# Side-chain changes in a nanobody against a BrnT family toxin

The target is a BrnT family toxin from an Acidobacteriota bacterium.

Target sequence: MEFEWDENKNVANIKNHDGISFEKAVKAFDDDLAIPFEDLEHSDENETRYGLIEMCETSLVFVSFTFRGENCRIISARKASRKMEKIYADND

Starting nanobody, numbered sequentially along the chain: QVQLQESGGGLVQAGGSLRLSCVASGRTSSRNNIVWFRQAPGKERKFVAAILNSSPSYAESVKGRFTISRDNAKNTVHLQMNSLKPEDTAVYYCHSLFIRGSGGYWGKGTQVTVSS

Structure prediction before any mutation:
Amino acid sequence: MEFEWDENKNVANIKNHDGISFEKAVKAFDDDLAIPFEDLEHSDENETRYGLIEMCETSLVFVSFTFRGENCRIISARKASRKMEKIYADND
Amino acid sequence: QVQLQESGGGLVQAGGSLRLSCVASGRTSSRNNIVWFRQAPGKERKFVAAILNSSPSYAESVKGRFTISRDNAKNTVHLQMNSLKPEDTAVYYCHSLFIRGSGGYWGKGTQVTVSS
Repeated sequence: MEFEWDENKNVANIKNHDGISFEKAVKAFDDDLAIPFEDLEHSDENETRYGLIEMCETSLVFVSFTFRGENCRIISARKASRKMEKIYADND
Repeated sequence: QVQLQESGGGLVQAGGSLRLSCVASGRTSSRNNIVWFRQAPGKERKFVAAILNSSPSYAESVKGRFTISRDNAKNTVHLQMNSLKPEDTAVYYCHSLFIRGSGGYWGKGTQVTVSS
């Protein structure tokens, strides 16, 4: 399984979300403590979206993704909210 | 280092059922977050179903017919395939969401053949 994304969205994500690139976000998918979940609010009948709370370098990041073909498609990555930080901290 | 082995494929008539198994070893996050793909002859591998922790999800083409589940005691994820159609004919692969590295490596998979 490989990762893919729209490079224009990656560039926008860097500008809009504290310099977080999709390249950095996918490196943290090897975080053993990462918490995936289904994103029911942003899912529809054609596409299920997922969230991942993961440690990226020294910051917690929320990554939105879906499955496309044989790949994991990254949709966005941003700093985790305080609520997400608590979820991650309580997951040990 | 996660190791995944698929089994349970075979030949079945349309309308029949098969149960695939994915035996996983390694880190807990890698074993708990399993995704099934399938590859029809001459086509790309495509997403079929996932179980991420306790949450199953499905590609639209298999919803209502396939059920993914986990047996934690045996570190095994099952894909129960009901109401099979010839279009479901493919090699089925399991993969971990958290397997990093050369994403070009896929195991041999398990062949499912649905005859009319």

All structures and binding effects described here, however plausible, are computed and have not been measured.

Trial 1. The binder changes S55A and I99G increase predicted affinity. In CDR3, I99 has no stable contact, whereas G99 forms a backbone hydrogen bond with target F29, perhaps because glycine lets the loop bend closer. Binder N33 also settles against target P36. Position 55 in CDR2 has no lasting partner as either residue. Both changes are carried forward, and this design becomes the reference for further changes.

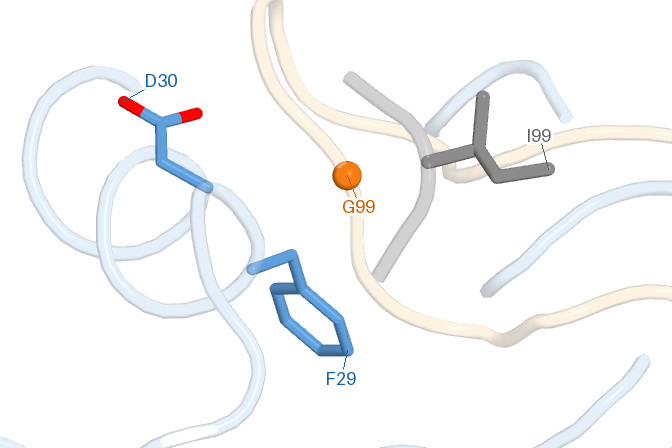
I99G beside target F29 and D30, with the old side chain gray, the new one orange and target residues blue. Only one of the repeated predictions is pictured each time, with dashes for its possible hydrogen bonds; the discussion ignores those that don't recur across predictions.

Trial 2. S102I with G103R is strongly disfavored by the calculation. Binder R103 keeps the backbone bond to target M1, rests on F3, hydrogen-bonds to the F29 backbone and forms a salt bridge with D30. Binder I102 loses serine's slight contact with target M1 and F3. The contacts look richer overall and do not explain the result.

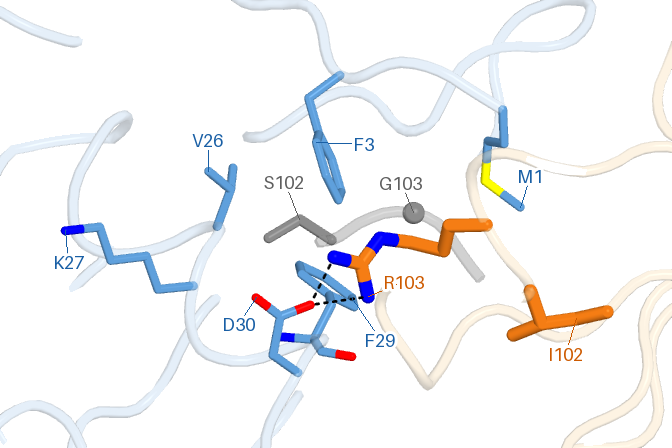
G103R and S102I with target M1, F3, F29 and D30.

Trial 3. G99A and G103S give a poorer predicted binder. Serine at 103 adds a hydrogen bond to the target M1 backbone, but binder F37 leaves M1, and A99 lacks the bond to target F29. Even a methyl group at 99 may hinder the loop shape that glycine allows, although this trial does not isolate it.

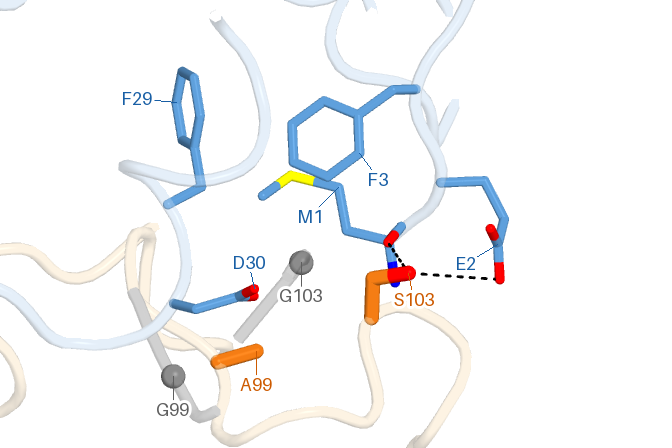
G103S and G99A with target M1, F3 and F29.

Trial 4. With R31K, N53D and P56T, predicted affinity is essentially unchanged. Binder T56 gains a backbone hydrogen bond to target T48, while D53 only grazes target P36, where asparagine sits closely. Position 31 stays unengaged. Binder A50 and L52 gain contacts with target F67 and F65, but some contacts with target D32 and E70 disappear. Gains and losses may cancel, and the reference stays.

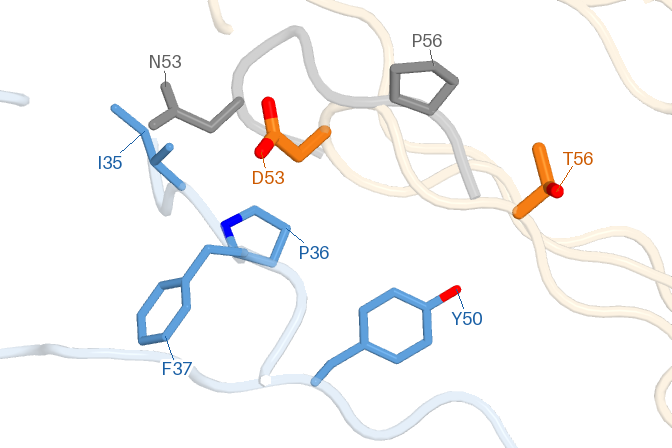
N53D and P56T with target P36, F37 and Y50.

Trial 5. A55S, P56T and G99T decrease predicted affinity sharply. Binder S55 gains a hydrogen bond to target E38, but T99 loses the backbone bond to target F29. Threonine branches close to the backbone and may restrict the loop. Elsewhere, binder R100 gains a salt bridge to target D32, while binder R45 loses its bridge to target E70.

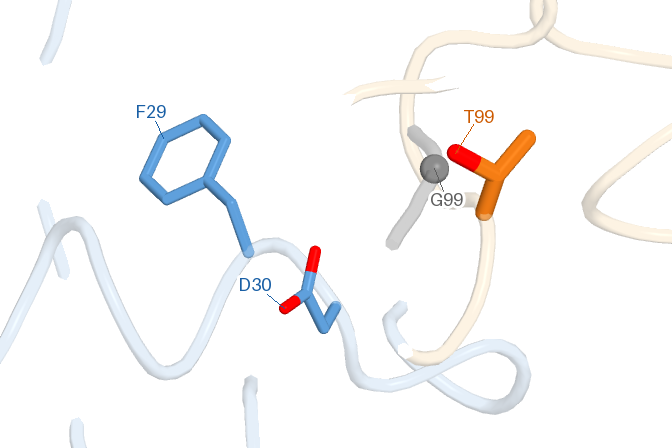
G99T beside target F29 and D30.

Trial 6. The calculation disfavors R31Y with H95Y. Position 31 still has no stable partner, and tyrosine at 95 lies against target M1 just as histidine does. The contacts offer no clear reason for the decline.

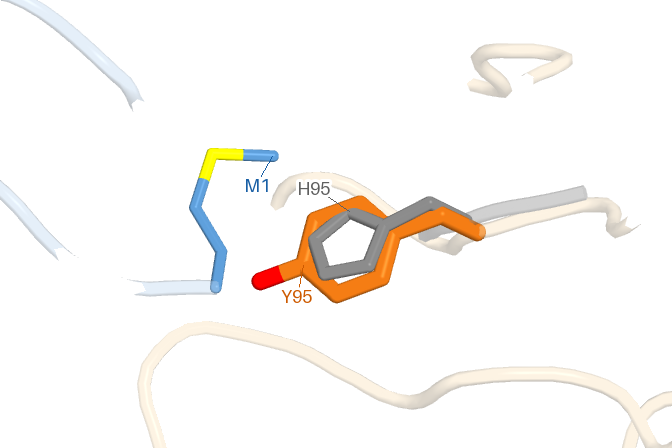
H95Y beside target M1.

Trial 7. N53H, S57D and S102Y make a much poorer predicted binder, with no reliable placement on the target. In the reference, N53 meets target P36, S57 hydrogen-bonds to target Y50, and S102 brushes target M1 and F3. Added charge at 57 or bulk at 102 could be hard to accommodate, but the effects cannot be separated.

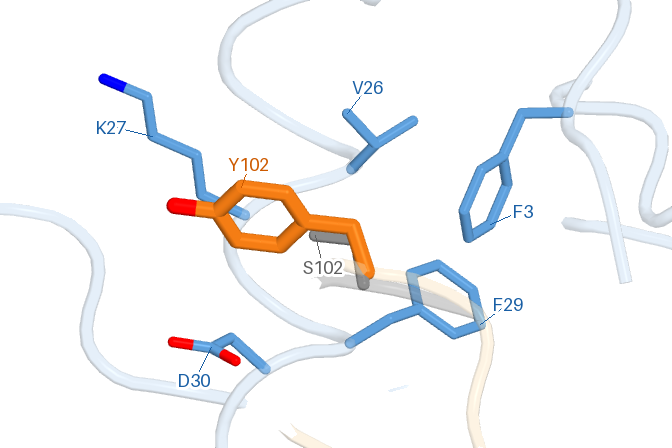
S102Y with target F3, V26, F29 and D30.

Trial 8. N53D, P56T and S102N are favored by the calculation. The binder shifts, and position 53 trades target P36 for contact with target F37 and a hydrogen bond to the E38 backbone. Binder T56 bonds through its backbone to target T48, possibly helped by the removal of proline's rigid ring. Binder A50 and L52 reach target F67 and F65, while N102 remains peripheral. This design differs from trial 4 only at 31 and 102, so the benefit of the CDR2 pair seems to depend on context. It becomes the reference.

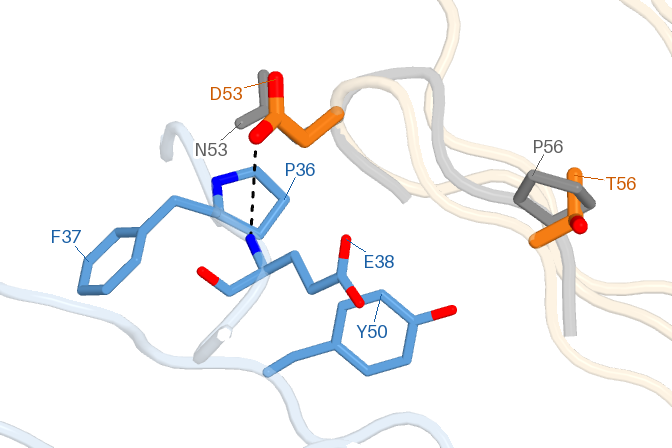
N53D and P56T with target P36, F37, E38 and Y50, the old binder overlaid on the new pose.

Trial 9. After S29H and H95F, predicted affinity decreases steeply. Position 29 exchanges contact with target L33 for a hydrogen bond to the D32 backbone, and binder F95 retains target M1. Farther away, binder N33 loses target P36, and binder D53 loses target F37 and E38. The cost may lie in these indirect losses.

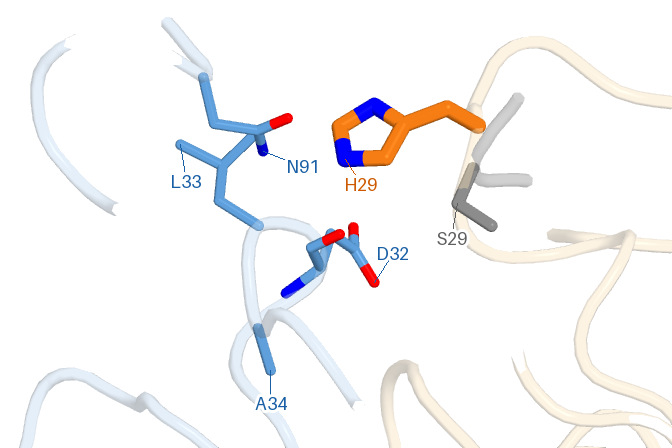
S29H with target D32, L33 and A34.

Trial 10. S57N with L97S is heavily disfavored by the calculation, and the bound arrangement becomes uncertain. In the reference, L97 sits among target M1, F29 and F65, a hydrophobic patch that a small polar serine would probably fill badly. Asparagine at 57 may also disturb the hydrogen bond to target Y50.

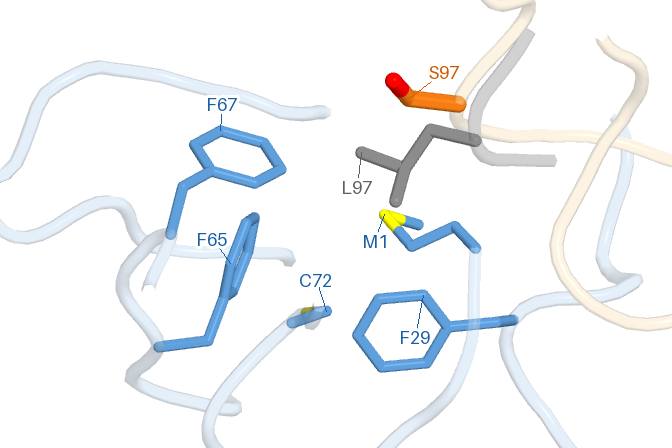
L97S with target M1, F29, F65 and F67.

Trial 11. T28I, S54D and N102S yield a better predicted binder. Where N102 only skims the surface, S102 nestles against target V26 and F29 and hydrogen-bonds to the V26 and D30 backbones. A short hydroxyl side chain suits such a helix end, though serine lacks these contacts in earlier references, so its surroundings probably matter. Binder G101 also bonds to target D30, and binder S57 reaches target F67. Position 28 remains marginal and 54 unengaged. All three changes enter the reference.

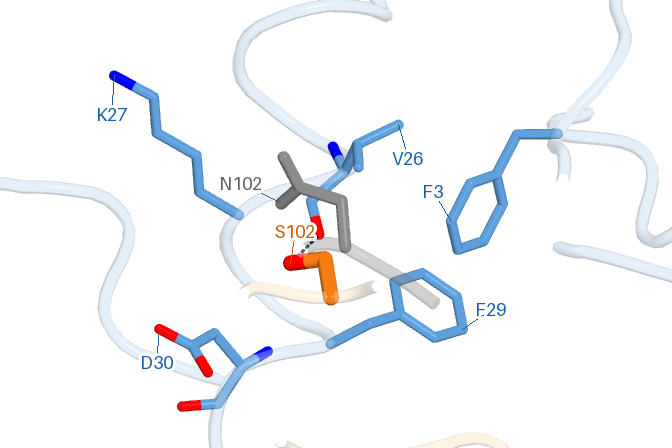
N102S with target V26, F29 and D30.

Trial 12. S57F, F98W and G99R greatly decrease predicted affinity, leaving no dependable model of the complex. In the reference, F98 fits against target F29, A34, P36 and L52, while binder S57 and G99 supply hydrogen bonds. Each replacement is larger, so crowding is a plausible cause.

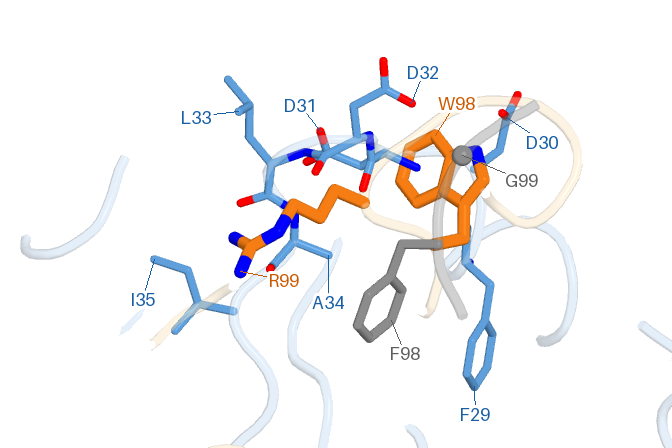
F98W and G99R overlaid on the earlier pose, with target F29, D30 and A34.

Trial 13. The combination of I28T, A55S and G99T is strongly disfavored by the calculation. Binder A55, which by now touches target E38 and Y50, gives way to a serine that hydrogen-bonds to E38 but leaves Y50. Position 28 loses its faint contacts, and binder K46 loses its salt bridge to target E70. As in trial 5, T99 lacks the backbone bond to target F29, but both trials include A55S, so neither change can be blamed alone.

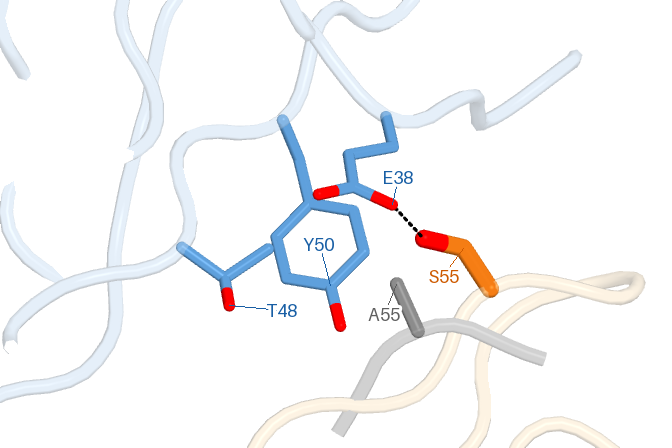
A55S with target E38, T48 and Y50.

Trial 14. S29W, L52N and F98L produce a far poorer predicted binder that cannot be positioned with confidence. In the reference, binder L52 lies against the rings of target Y50, F65 and F67, which probably suit leucine better than a polar amide. Leucine at 98 removes an aromatic partner for target F29, and tryptophan at 29 adds bulk where serine meets target L33.

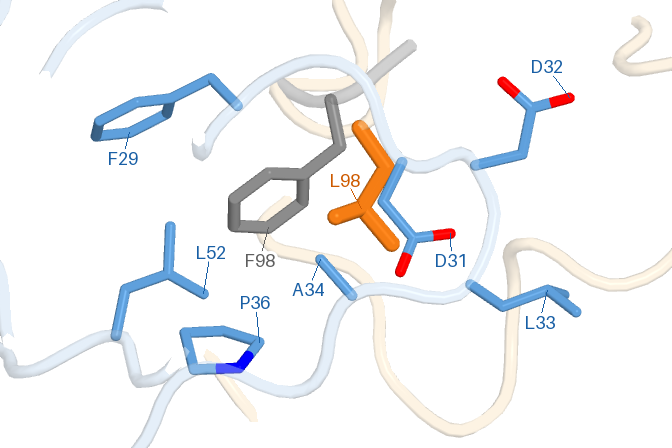
F98L overlaid on the earlier pose, with target F29, A34, P36 and L52.

Trial 15. With I28T, D53F and G99I, predicted affinity decreases markedly, and no trustworthy binding geometry emerges. Phenylalanine cannot reproduce aspartate's side-chain hydrogen bond to target E38. Isoleucine at 99 restores the residue that lacks the bond to target F29 in the starting design. Either could matter, while I28 has little contact to lose.

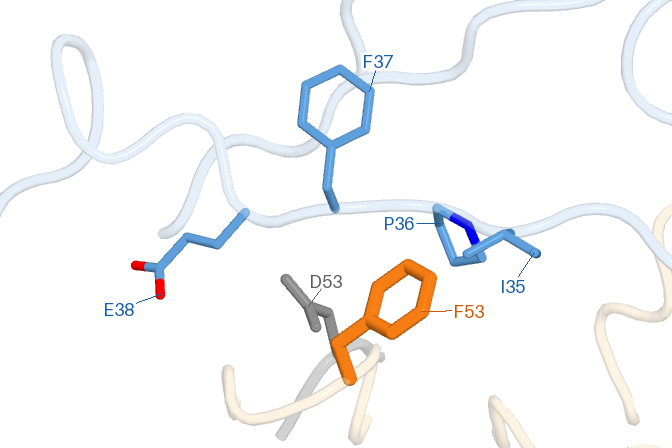
D53F overlaid on the earlier pose, with target P36, F37 and E38.

Trial 16. T56S, S57Y and L97A are disfavored by the calculation by a wide margin, with the binder's placement unresolved. Alanine is probably too short to replace L97 among target M1, F29, F65, F67 and C72, and tyrosine at 57 may crowd target Y50. Position 56 bonds to target T48 through its backbone, which serine could in principle still do.

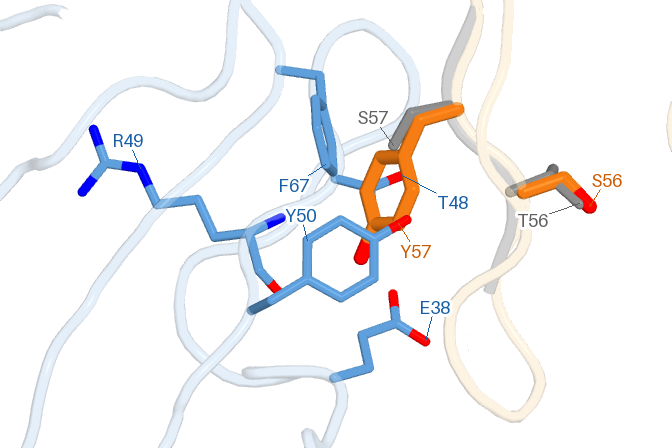
S57Y and T56S overlaid on the earlier pose, with target T48, Y50 and F67.

The best design overall comes from trial 11 and is a far better predicted binder than the start, with a confidently modelled interface. It carries T28I, N53D, S54D, S55A, P56T and I99G.

Final sequence: QVQLQESGGGLVQAGGSLRLSCVASGRISSRNNIVWFRQAPGKERKFVAAILDDATSYAESVKGRFTISRDNAKNTVHLQMNSLKPEDTAVYYCHSLFGRGSGGYWGKGTQVTVSS

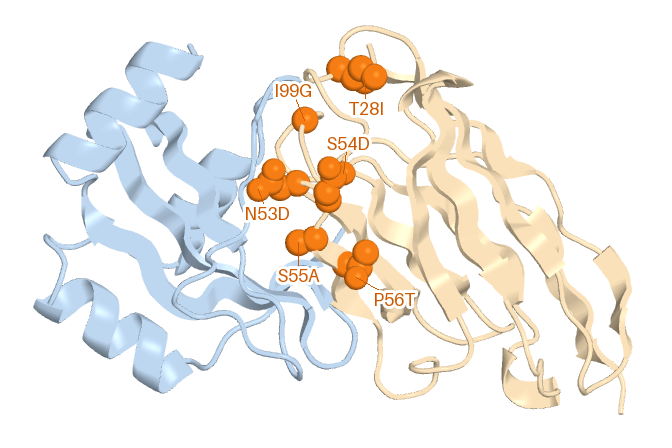
The final complex, with the target pale blue, the binder pale orange and side chains that differ from the start as orange spheres.

Against this target, the predictions favor a hydrophobic core surrounded by small residues and backbone hydrogen bonds. Binder L97 covers target M1, F29, F65, F67 and C72, binder F98 places a ring against target F29 and P36, and binder L52 meets the aromatic patch around target Y50. In CDR3, they favor glycine at 99 and 103 and serine at 102, all bonding to the target backbone. In CDR2, they favor D53, A55, T56 and a small hydroxyl at 57, facing target E38, T48 and Y50. Binder R27 and K46 add salt bridges to target D32 and E70.

Because the changes come in groups, these preferences are inferences. The predictions argue against shrinking L97, making binder L52 polar, replacing F98 or H95, and enlarging positions 29, 57, 99 or 103, even when the larger side chain adds contacts.